The target is the protein-export protein SecB from Alphaproteobacteria.

SecB sequence: MSDDPDMQTDNATNISGADTSEDAGPFLIIAQYIKDLSFENPRGMEALSAIQQNPDVSVDVRTNAQPLGEDGLFEVSVFIRAEATLEDVPVFIVELTYSGIVQVSGVQEEEVKPIVLIEGPRHLFPFARAIVSNAVRDGGFPPLMINPIDFSALFIEQHVDSDGSDI

Starting antibody Fv, with each chain numbered sequentially: VH: QVQLVESGAEVKKPGSSVKVSCKASGGTFSSLVISWVRQAPGRGLEWMGRFIAKYGKANYAQNFPGRVTITADKSTSTVYMELRSLTSDDTAVYYCARESFWDYFDVWGQGTMVTVSS VL: AIRMTQSPSTLSASVGDRVTITCRASQTFTNWLAWYQQKPGKAPKLLIYDASKLQSGVPSRFSGSGSGTEFTLTISSLQPDDFATYYCQQEDDRGRLTFGQGTRLEIK

A model of the two together, with the target as the first chain:
């Protein structure tokens, strides 16, 4: 029974409660789900022609959270709207609200909201963008690949934005 | 426990500006979010904007376009609200208040009366 | 931005009555809702946060409930000290804060 130094599974065991999972430390994702999903293809059969013409795609992402009445429990939502246009005419529109139940513990009260609105969406987004990609594919279009988002920057833009930065 | 003390009452002429101070004590300044809320005589509460000390930044209500500036001096633990281009409609009590969870006002200053008259 | 509408605007009641004040939001982006009490010449005082949580030092006769677009503040048995103006307040998805127009609670 050799004791292998690179058997750092003991190290992972020693530190597993504190360091390895995004769900370990001060927050956990308890559940996640599609709250609302819609897809529109207003052009129908003409969509095949639109695909060949390389339509412009715009993506809007928003985040929200709400308390659930129990201490440290929140519903976090990621809203994605993607719209493809050709010469300013819509080709498809997809809208998704993807939500999760997040538990936050062991943090200072003033840090709860930033954690919920940064770390919550950061962990939900990969699933949300996969759902949007699949909806677009099932709609008869090439799968939409949404770029990574900096949720810390998004939080600042949505909740901290200011032109009064002179301090 | 955090306490907020505002500067004294002001009487101003239309077209001028006013700068009200809010000194915070009894807490860590870098963890504070301080809002400004005003109330005209006999009227309701109106949020003006906030200063977020953690980021050194302010954001503003949409109904004061370009007229409000909120700044801070960390060395004195003081937040300032400046309102420009005053009219008689700006006559009000101006409160500073600390936000808990960035959206609830659990500590309030005593209010600063600003009177705008010609 | 969220518009907050309180009802009634004025409410007359007697000591001992059960009173309910309603706050309606124009949209449902958040439930970060608070209730405040204000007496003439004084700063507002926080009563309820997170729609239903009682602030420290506030009597247990005050309670809050609701979600989505409709919220209520209930005073289970009015005391003389409760005659005041009450405000609800919420935050939109951009961090902007909005107060309801107020409900004045008067002695009957």
């Amino acid at each position: 029974m050799s004791d292998d130094p690179d058997m750092q599974t003991d190290n992972a065991t020693n530190i597993s409660g504190a360091d390895t999972s995004e769900d370990a430390g001060p927050f956990l994702i308890i559940a996640q789900y599609i709250k609302d999903l819609s897809f529109e293809n207003p052009r129908g059969m003409e969509a095949l022609s639109a695909i060949q013409q390389n339509p412009d795609v715009s993506v809007d992402v928003r985040t929200n959270a709400q308390p659930l009445g129990e201490d440290g429990l929140f519903e976090v939502s990621v809203f994605i709207r993607a719209e493809a246009t050709l010469e300013d005419v819509p080709v498809f529109i997809v809208e998704l609200t993807y939500s999760g139940i997040v538990q936050v513990s062991g943090v200072q009260e003033e840090e709860v909201k930033p954690i919920v609105l940064i770390e919550g969406p950061r962990h939900l987004f990969p699933f949300a963008r996969a759902i949007v990609s699949n909806a677009v594919r099932d709609g008869g279009f090439p799968p939409l690949m949404i770029n990574p988002i900096d949720f810390s920057a998004l939080f600042i833009e949505q909740h901290v934005d200011s032109d009064g930065s002179d301090i | 426990q955090v306490q907020l003390v505002e500067s004294g009452a002001e009487v101003k002429k239309p077209g001028s500006s006013v700068k009200v101070s809010c000194k915070a004590s009894g807490g860590t300044f870098s963890s504070l979010v301080i809002s400004w809320v005003r109330q005209a005589p006999g009227r309701g509460l109106e949020w003006m904007g906030r200063f977020i000390a953690k980021y050194g930044k302010a954001n503003y209500a949409q109904n004061f376009p370009g007229r409000v500036t909120i700044t801070a001096d960390k060395s004195t633990s003081t937040v300032y609200m400046e309102l420009r281009s005053l009219t008689s409609d700006d006559t009000a009590v101006y409160y500073c208040a600390r936000e808990s969870f960035w959206d609830y006002f659990d500590v309030w200053g005593q209010g600063t009366m600003v009177t705008v008259s010609s | 931005a969220i518009r907050m509408t309180q009802s009634p605007s004025t409410l007359s009641a007697s000591v001992g009555d059960r009173v309910t004040i309603t706050c309606r939001a124009s949209q449902t982006f958040t439930n970060w809702l608070a209730w405040y009490q204000q007496k003439p010449g004084k700063a507002p005082k926080l009563l309820i946060y997170d729609a239903s949580k009682l602030q420290s030092g506030v009597p247990s006769r005050f309670s809050g409930s609701g979600s989505g677009t409709e919220f209520t503040l209930t005073i289970s048995s009015l005391q003389p000290d409760d005659f005041a103006t009450y405000y609800c307040q919420q935050e939109d998805d951009r961090g902007r804060l909005t107060f309801g127009q107020g409900t004045r609670l008067e002695i009957k």

All structures and outcomes here are computed rather than measured, with each effect coming from a comparison of predicted interfaces.

The first mutant, VH N59->S/F101->I, was predicted to bind worse than the starting design. N59, in CDR-H2, had hydrogen bonded to the backbone of SecB H159, while F101, in CDR-H3, had rested against the target's E109 and V112. Serine has a shorter reach than asparagine, and isoleucine replaces a flat ring with a branched chain. Either could have mattered, but the mutant could not be placed reliably on SecB, so its new contacts were unknown. The starting design remained the current lead.

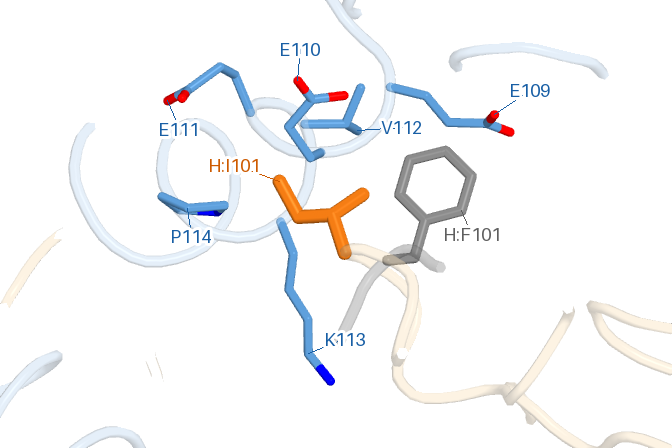
VH F101->I overlaid on the starting pose near SecB E109 and V112, with the old side chain in gray, the new one in orange and target residues in blue. These views use one predicted model apiece and draw its polar contacts as dashes; the text counts only contacts that most of the models share.

With VH N59->I/VL R94->N, predicted affinity was lower. R94, in CDR-L3, had sat close to SecB R62, so a neutral residue might have eased the repulsion between them. Isoleucine at VH 59, however, has no polar group to replace the hydrogen bond to the target's H159. The binding geometry was too uncertain to show which change did the harm, and neither was kept.

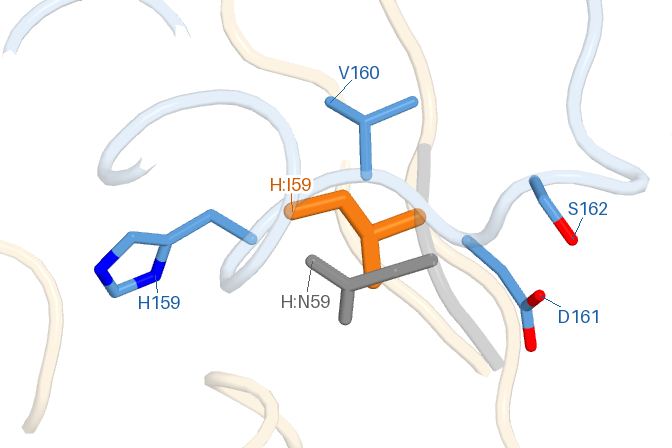
VH N59->I beside SecB H159, V160 and D161.

The substitutions VH K57->R/W102->Y were predicted to destabilize the complex. K57, in CDR-H2, had lain against SecB V160, and W102, in CDR-H3, against SecB K113. Both changes look conservative, but arginine has a bulkier tip than lysine, and tyrosine offers less ring surface than tryptophan. No dependable pose emerged, so a poorer fit was only a possible explanation.

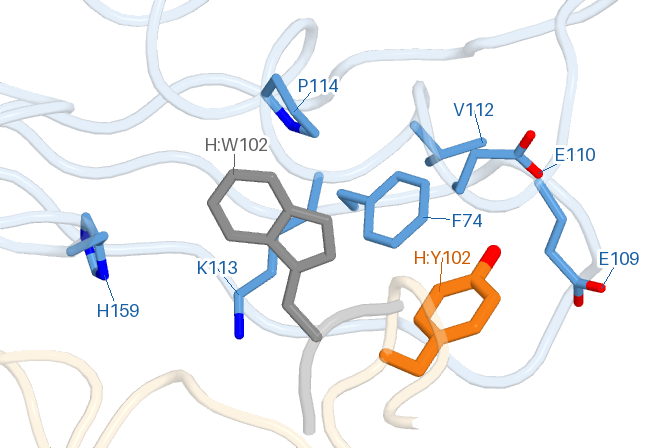
VH W102->Y overlaid on the starting pose among SecB E110, K113 and P114.

For VH R50->K/VL N31->S, the modelled interaction got weaker. R50, in CDR-H2, had only grazed SecB H159, whereas N31, in CDR-L1, had hydrogen bonded to SecB Q66. Serine may be too short to keep that bond, though the model settled on no clear arrangement that could confirm it. The starting design stayed in front.

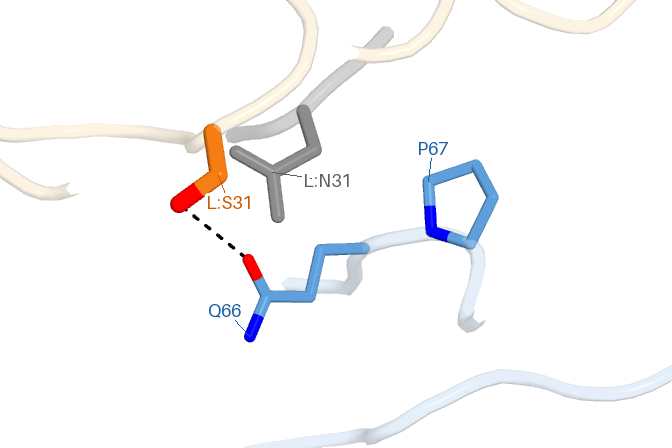
VL N31->S next to SecB Q66 and P67.

The single substitution VL F29->D was predicted to stabilize the complex. This CDR-L1 residue hydrogen bonded to SecB N64 through its own backbone both before and after the change, so that bond did not need the aromatic ring. Elsewhere, VL R96 gained a salt bridge to the target's D166. The local contact did not explain the improvement, which may have come from a shift in how the antibody sat. The mutant became the current lead, carrying D29 forward.

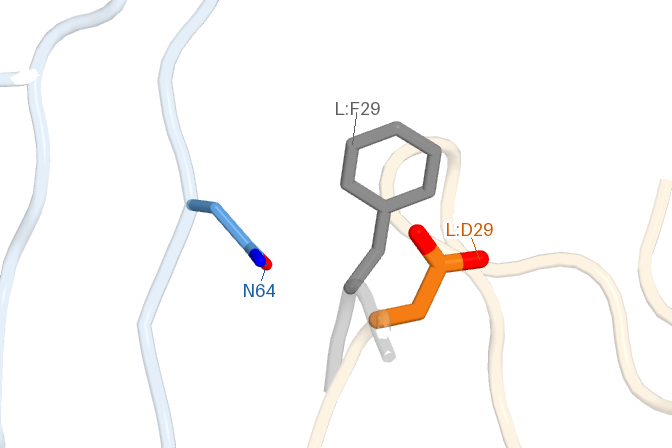
VL F29->D alongside SecB N64.

Predicted binding was much weaker for VH K57->H/VL R94->Y. In the current lead, K57 both touched SecB V160 and formed a salt bridge with D161, while R94 brushed the target's C-terminal region, including Q158, H159 and D166. Histidine is shorter than lysine and mostly uncharged, which makes it a poor partner for aspartate. That was a plausible cause, but the mutant had no trustworthy pose, and the tyrosine could also have contributed.

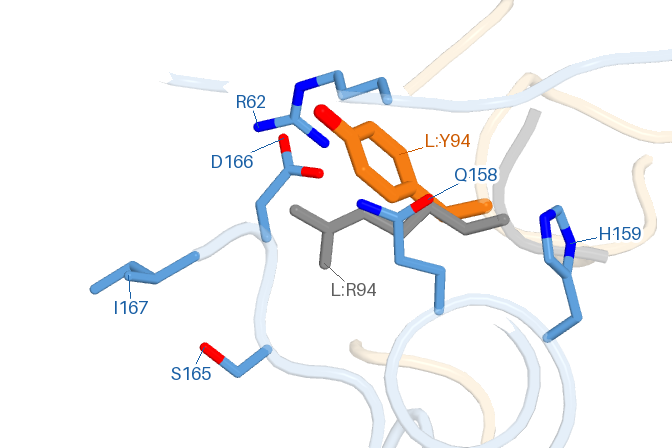
VL R94->Y overlaid on the lead's pose near SecB Q158, H159 and D166.

Next came VL N31->D/K53->R, which was predicted to bind far worse. N31 had hydrogen bonded to SecB Q66 and leaned on P67, and K53, in CDR-L2, had formed a salt bridge with SecB D71. Aspartate keeps the shape of asparagine but loses its hydrogen bond donor and adds a charge. Arginine keeps the charge of lysine but presents it differently. With the pose unresolved, the two effects could not be separated.

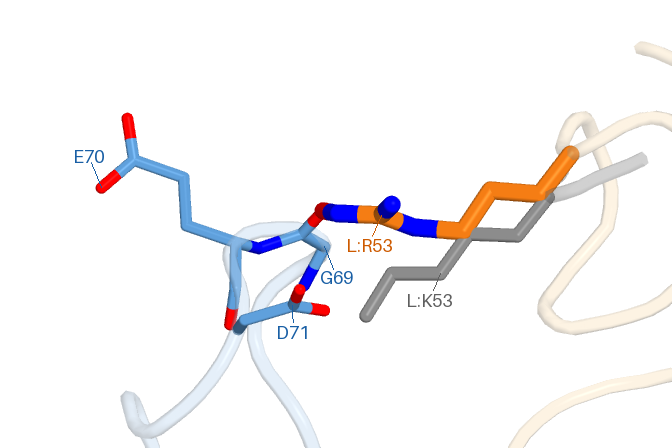
VL K53->R by the SecB loop residues G69, E70 and D71.

On its own, VH F101->I was predicted to destabilize the complex severely. The phenylalanine had covered SecB E109 and V112 and made a backbone hydrogen bond to E109, while the isoleucine mutant found no convincing placement. Here the loss belonged to one substitution, showing that hydrophobicity alone was not enough. Branching close to the backbone may have strained CDR-H3 or crowded the target's helix.

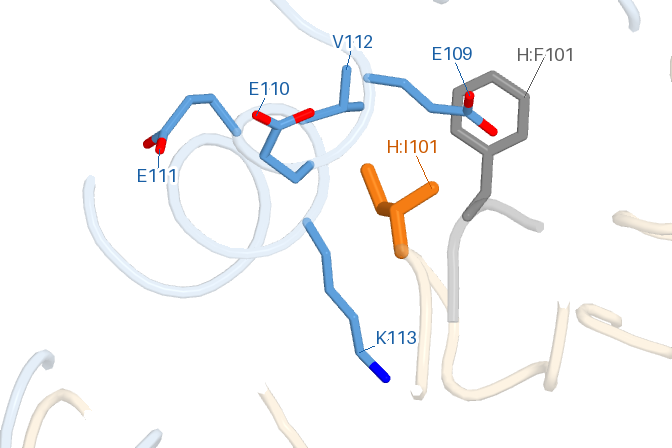
VH F101->I facing SecB E109, V112 and K113.

VH F101->G/VL D93->E left predicted affinity about the same. Glycine kept only glancing contact with SecB E109, E110 and K113, and VH N59 lost a hydrogen bond to the backbone of the target's V160. In CDR-L3, residue 93 stayed at the fringe, near SecB N64 and H159, as either acid. Unless the glutamate compensated, the ring at VH 101 was dispensable, suggesting that isoleucine had suffered from its own shape. The current lead was retained.

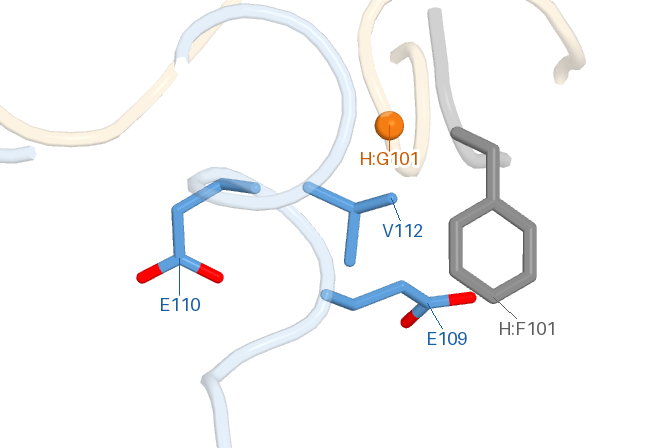
VH F101->G near SecB E109, E110 and V112.

The modelled interaction got stronger with VH F101->R/VL T30->N. Arginine lay along SecB E109 and V112 much as phenylalanine had, and in CDR-L1 the asparagine skimmed the target's N64 to Q66 just as threonine had. Nearby, VH W102 gained a backbone hydrogen bond to SecB K113, while VH D103 lost its salt bridge to that lysine. A flexible, positive side chain plausibly suits a helix bearing E109, E110 and E111, although neither substitution was tested alone. Both went into the new lead.

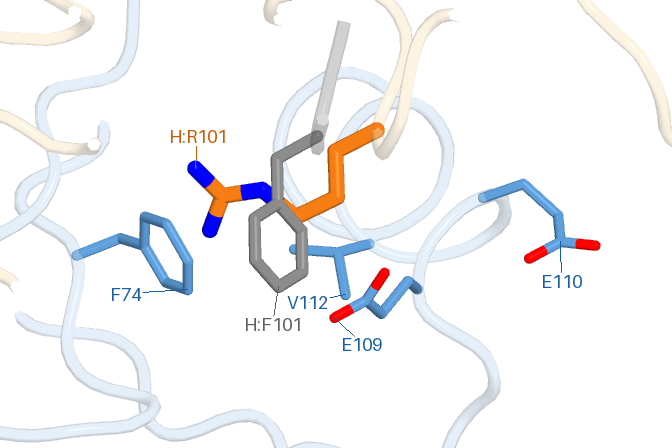
VH F101->R with SecB E109, E110 and V112.

Predicted affinity fell sharply for VH R101->K/W102->D. R101 had contacted SecB E109 and V112. W102 had reached much further, touching the target's K113, P114, F155 and V160, and hydrogen bonding to K113 and the backbone of E110. Aspartate would strip away that broad surface and put a charge into a partly hydrophobic site. This seemed more damaging than exchanging one basic residue for another, but there was no reliable structure to check it against.

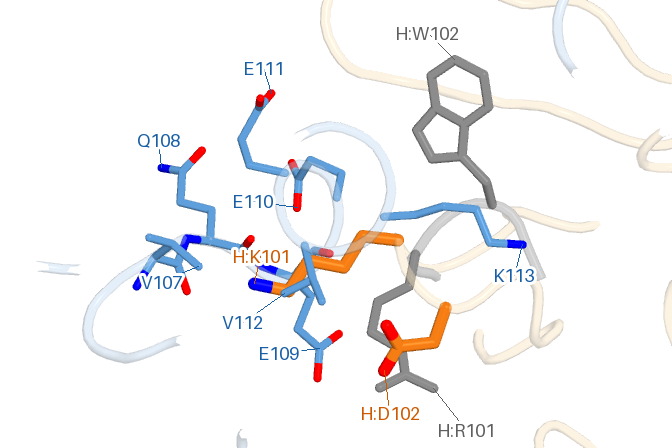
VH R101->K/W102->D overlaid on the lead's pose along SecB E109 to K113.

The mutant VH I52->L/D103->S was predicted to bind better. In CDR-H2, leucine kept the contact that isoleucine had made with SecB V160. In CDR-H3, D103 had been only loosely associated with SecB K113, and serine now hydrogen bonded to it. A small, well-placed hydroxyl may serve better than a poorly engaged charge, though the leucine could share the credit.

The gain came despite VH R101 losing touch with SecB V112, VH W102 losing its backbone bond to K113, and VL D29 moving near the like-charged E75 of the target. This mutant took over as the current lead.

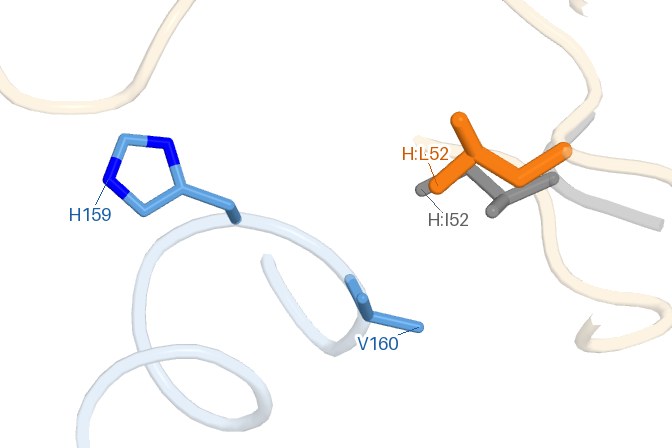
VH I52->L beside SecB H159 and V160.

With VL R94->A/R96->H in CDR-L3, predicted binding was weaker. R94 had rested on SecB Q158, whereas alanine made a backbone hydrogen bond to S162 instead. Residue 96 stayed peripheral, near the target's G164 before and S162 afterwards, and VH N59 regained its bond to the backbone of SecB V160. The added hydrogen bonds did not rescue the mutant, perhaps because it had shed two positive charges beside an acidic tail.

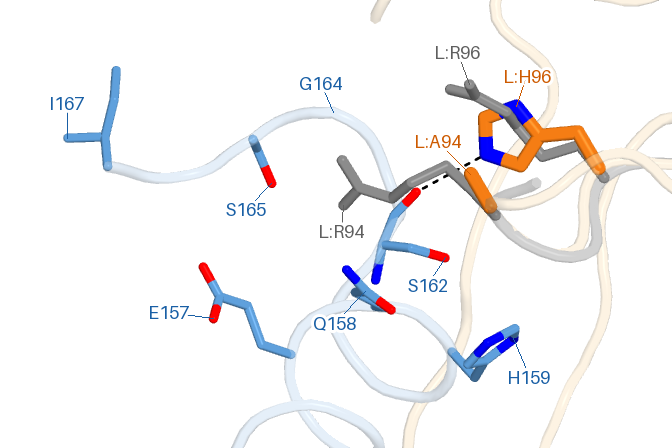
VL R94->A/R96->H near SecB Q158, H159, S162 and G164.

VH W102->H/VL W32->V was predicted to bind much worse. W102 had spanned the SecB helices carrying K113 and H159. W32, in CDR-L1, had covered the target's A65, Q66, P67, F74 and K113 and hydrogen bonded to the backbone of A65. Histidine is a much smaller ring, and valine has neither a ring nor a side-chain donor. The pose became uncertain, probably because so much contact surface had gone, though the cost of each change was unknown.

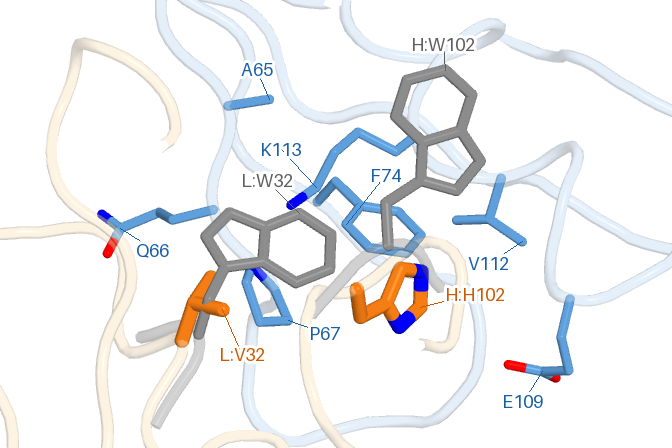
VH W102->H/VL W32->V overlaid on the lead's pose around SecB A65, P67, F74 and K113.

The modelled interaction got far weaker with VH K54->S/VL R94->N. K54, in CDR-H2, had formed a salt bridge with SecB E111, and serine made no lasting contact in its place. Asparagine at VL 94 only brushed the target's Q158 and H159. In addition, VL N30 and N31 lost their backbone hydrogen bonds to SecB Q66, although the unfavorable approach of VL D29 to E75 also disappeared. Removing these positive side chains seems to have loosened the interface well beyond the mutated sites.

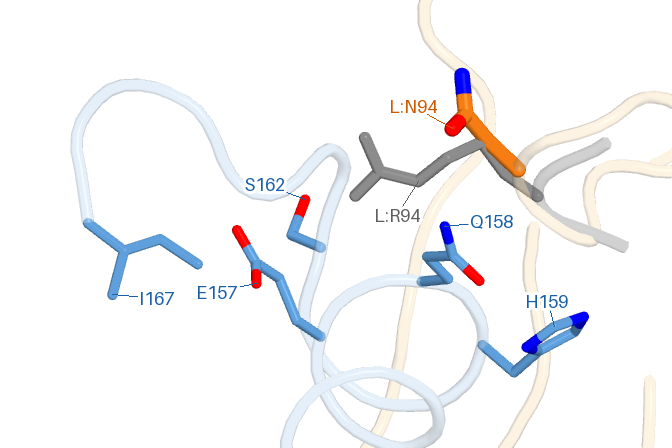
VL R94->N next to SecB Q158 and H159.

VL D50->E/E91->Q made little difference to predicted affinity. In CDR-L2, glutamate sat against SecB P67 as aspartate had. In CDR-L3, the salt bridge from E91 to SecB K113 became a hydrogen bond from glutamine, suggesting that this lysine could accept a neutral polar partner. VH R101 regained contact with the target's V112, while VL K53 lost its close fit against D71. Neither substitution was carried forward.

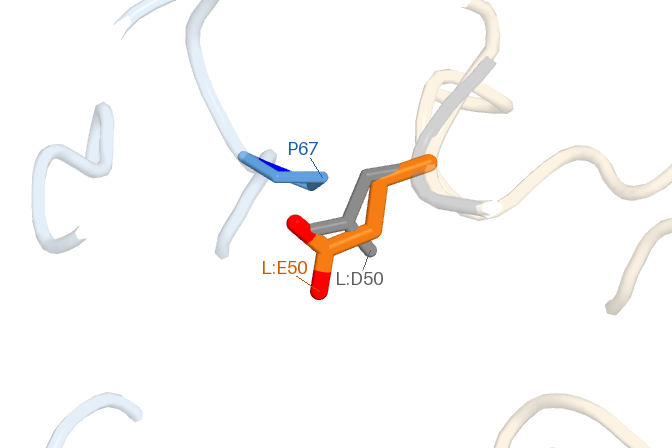
VL D50->E against SecB P67.

The best design overall combined VH I52->L/F101->R/D103->S with VL F29->D/T30->N and was predicted to bind far better than the start. Its confidently modelled interface included salt bridges from VH R101 to SecB E109 and from VL D29 to SecB K35, which may help explain those substitutions.

Final sequence: VH: QVQLVESGAEVKKPGSSVKVSCKASGGTFSSLVISWVRQAPGRGLEWMGRFLAKYGKANYAQNFPGRVTITADKSTSTVYMELRSLTSDDTAVYYCARESRWSYFDVWGQGTMVTVSS VL: AIRMTQSPSTLSASVGDRVTITCRASQTDNNWLAWYQQKPGKAPKLLIYDASKLQSGVPSRFSGSGSGTEFTLTISSLQPDDFATYYCQQEDDRGRLTFGQGTRLEIK

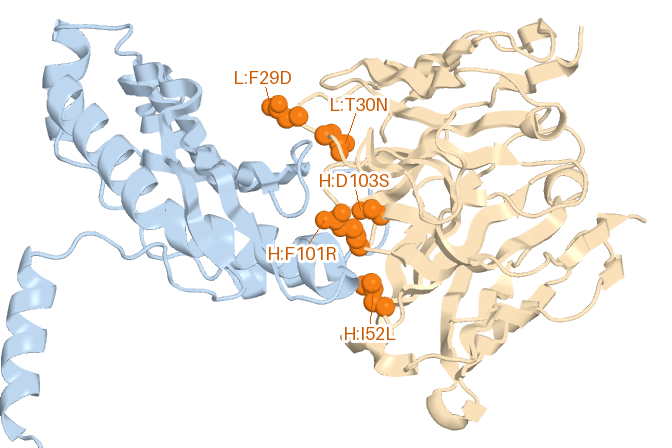
The final complex, with SecB in pale blue, the antibody in pale orange and the side chains that differ from the start as orange spheres.

The predictions favor a binder that keeps tryptophans at VH 102 and VL 32, both against SecB K113, and offers that lysine polar partners from VH S103 and VL E91 or Q91. Around this center, they favor positive side chains facing the target's acids: VH K54 at E111, VH K57 at D161, VH R101 at E109 and VL K53 at D71. SecB V160 suits the hydrophobic VH L52 and Y55. The asparagines at VH 59 and VL 31 supply hydrogen bonds to the target's H159 and Q66, and VL 29 does better with aspartate than phenylalanine.

The predictions argue against isoleucine at VH 101, shrinking the tryptophans, and giving up VH K54 or VL R94. Apart from the isoleucine, those warnings rest on paired substitutions, so they are firmer about the overall pattern than about any one residue.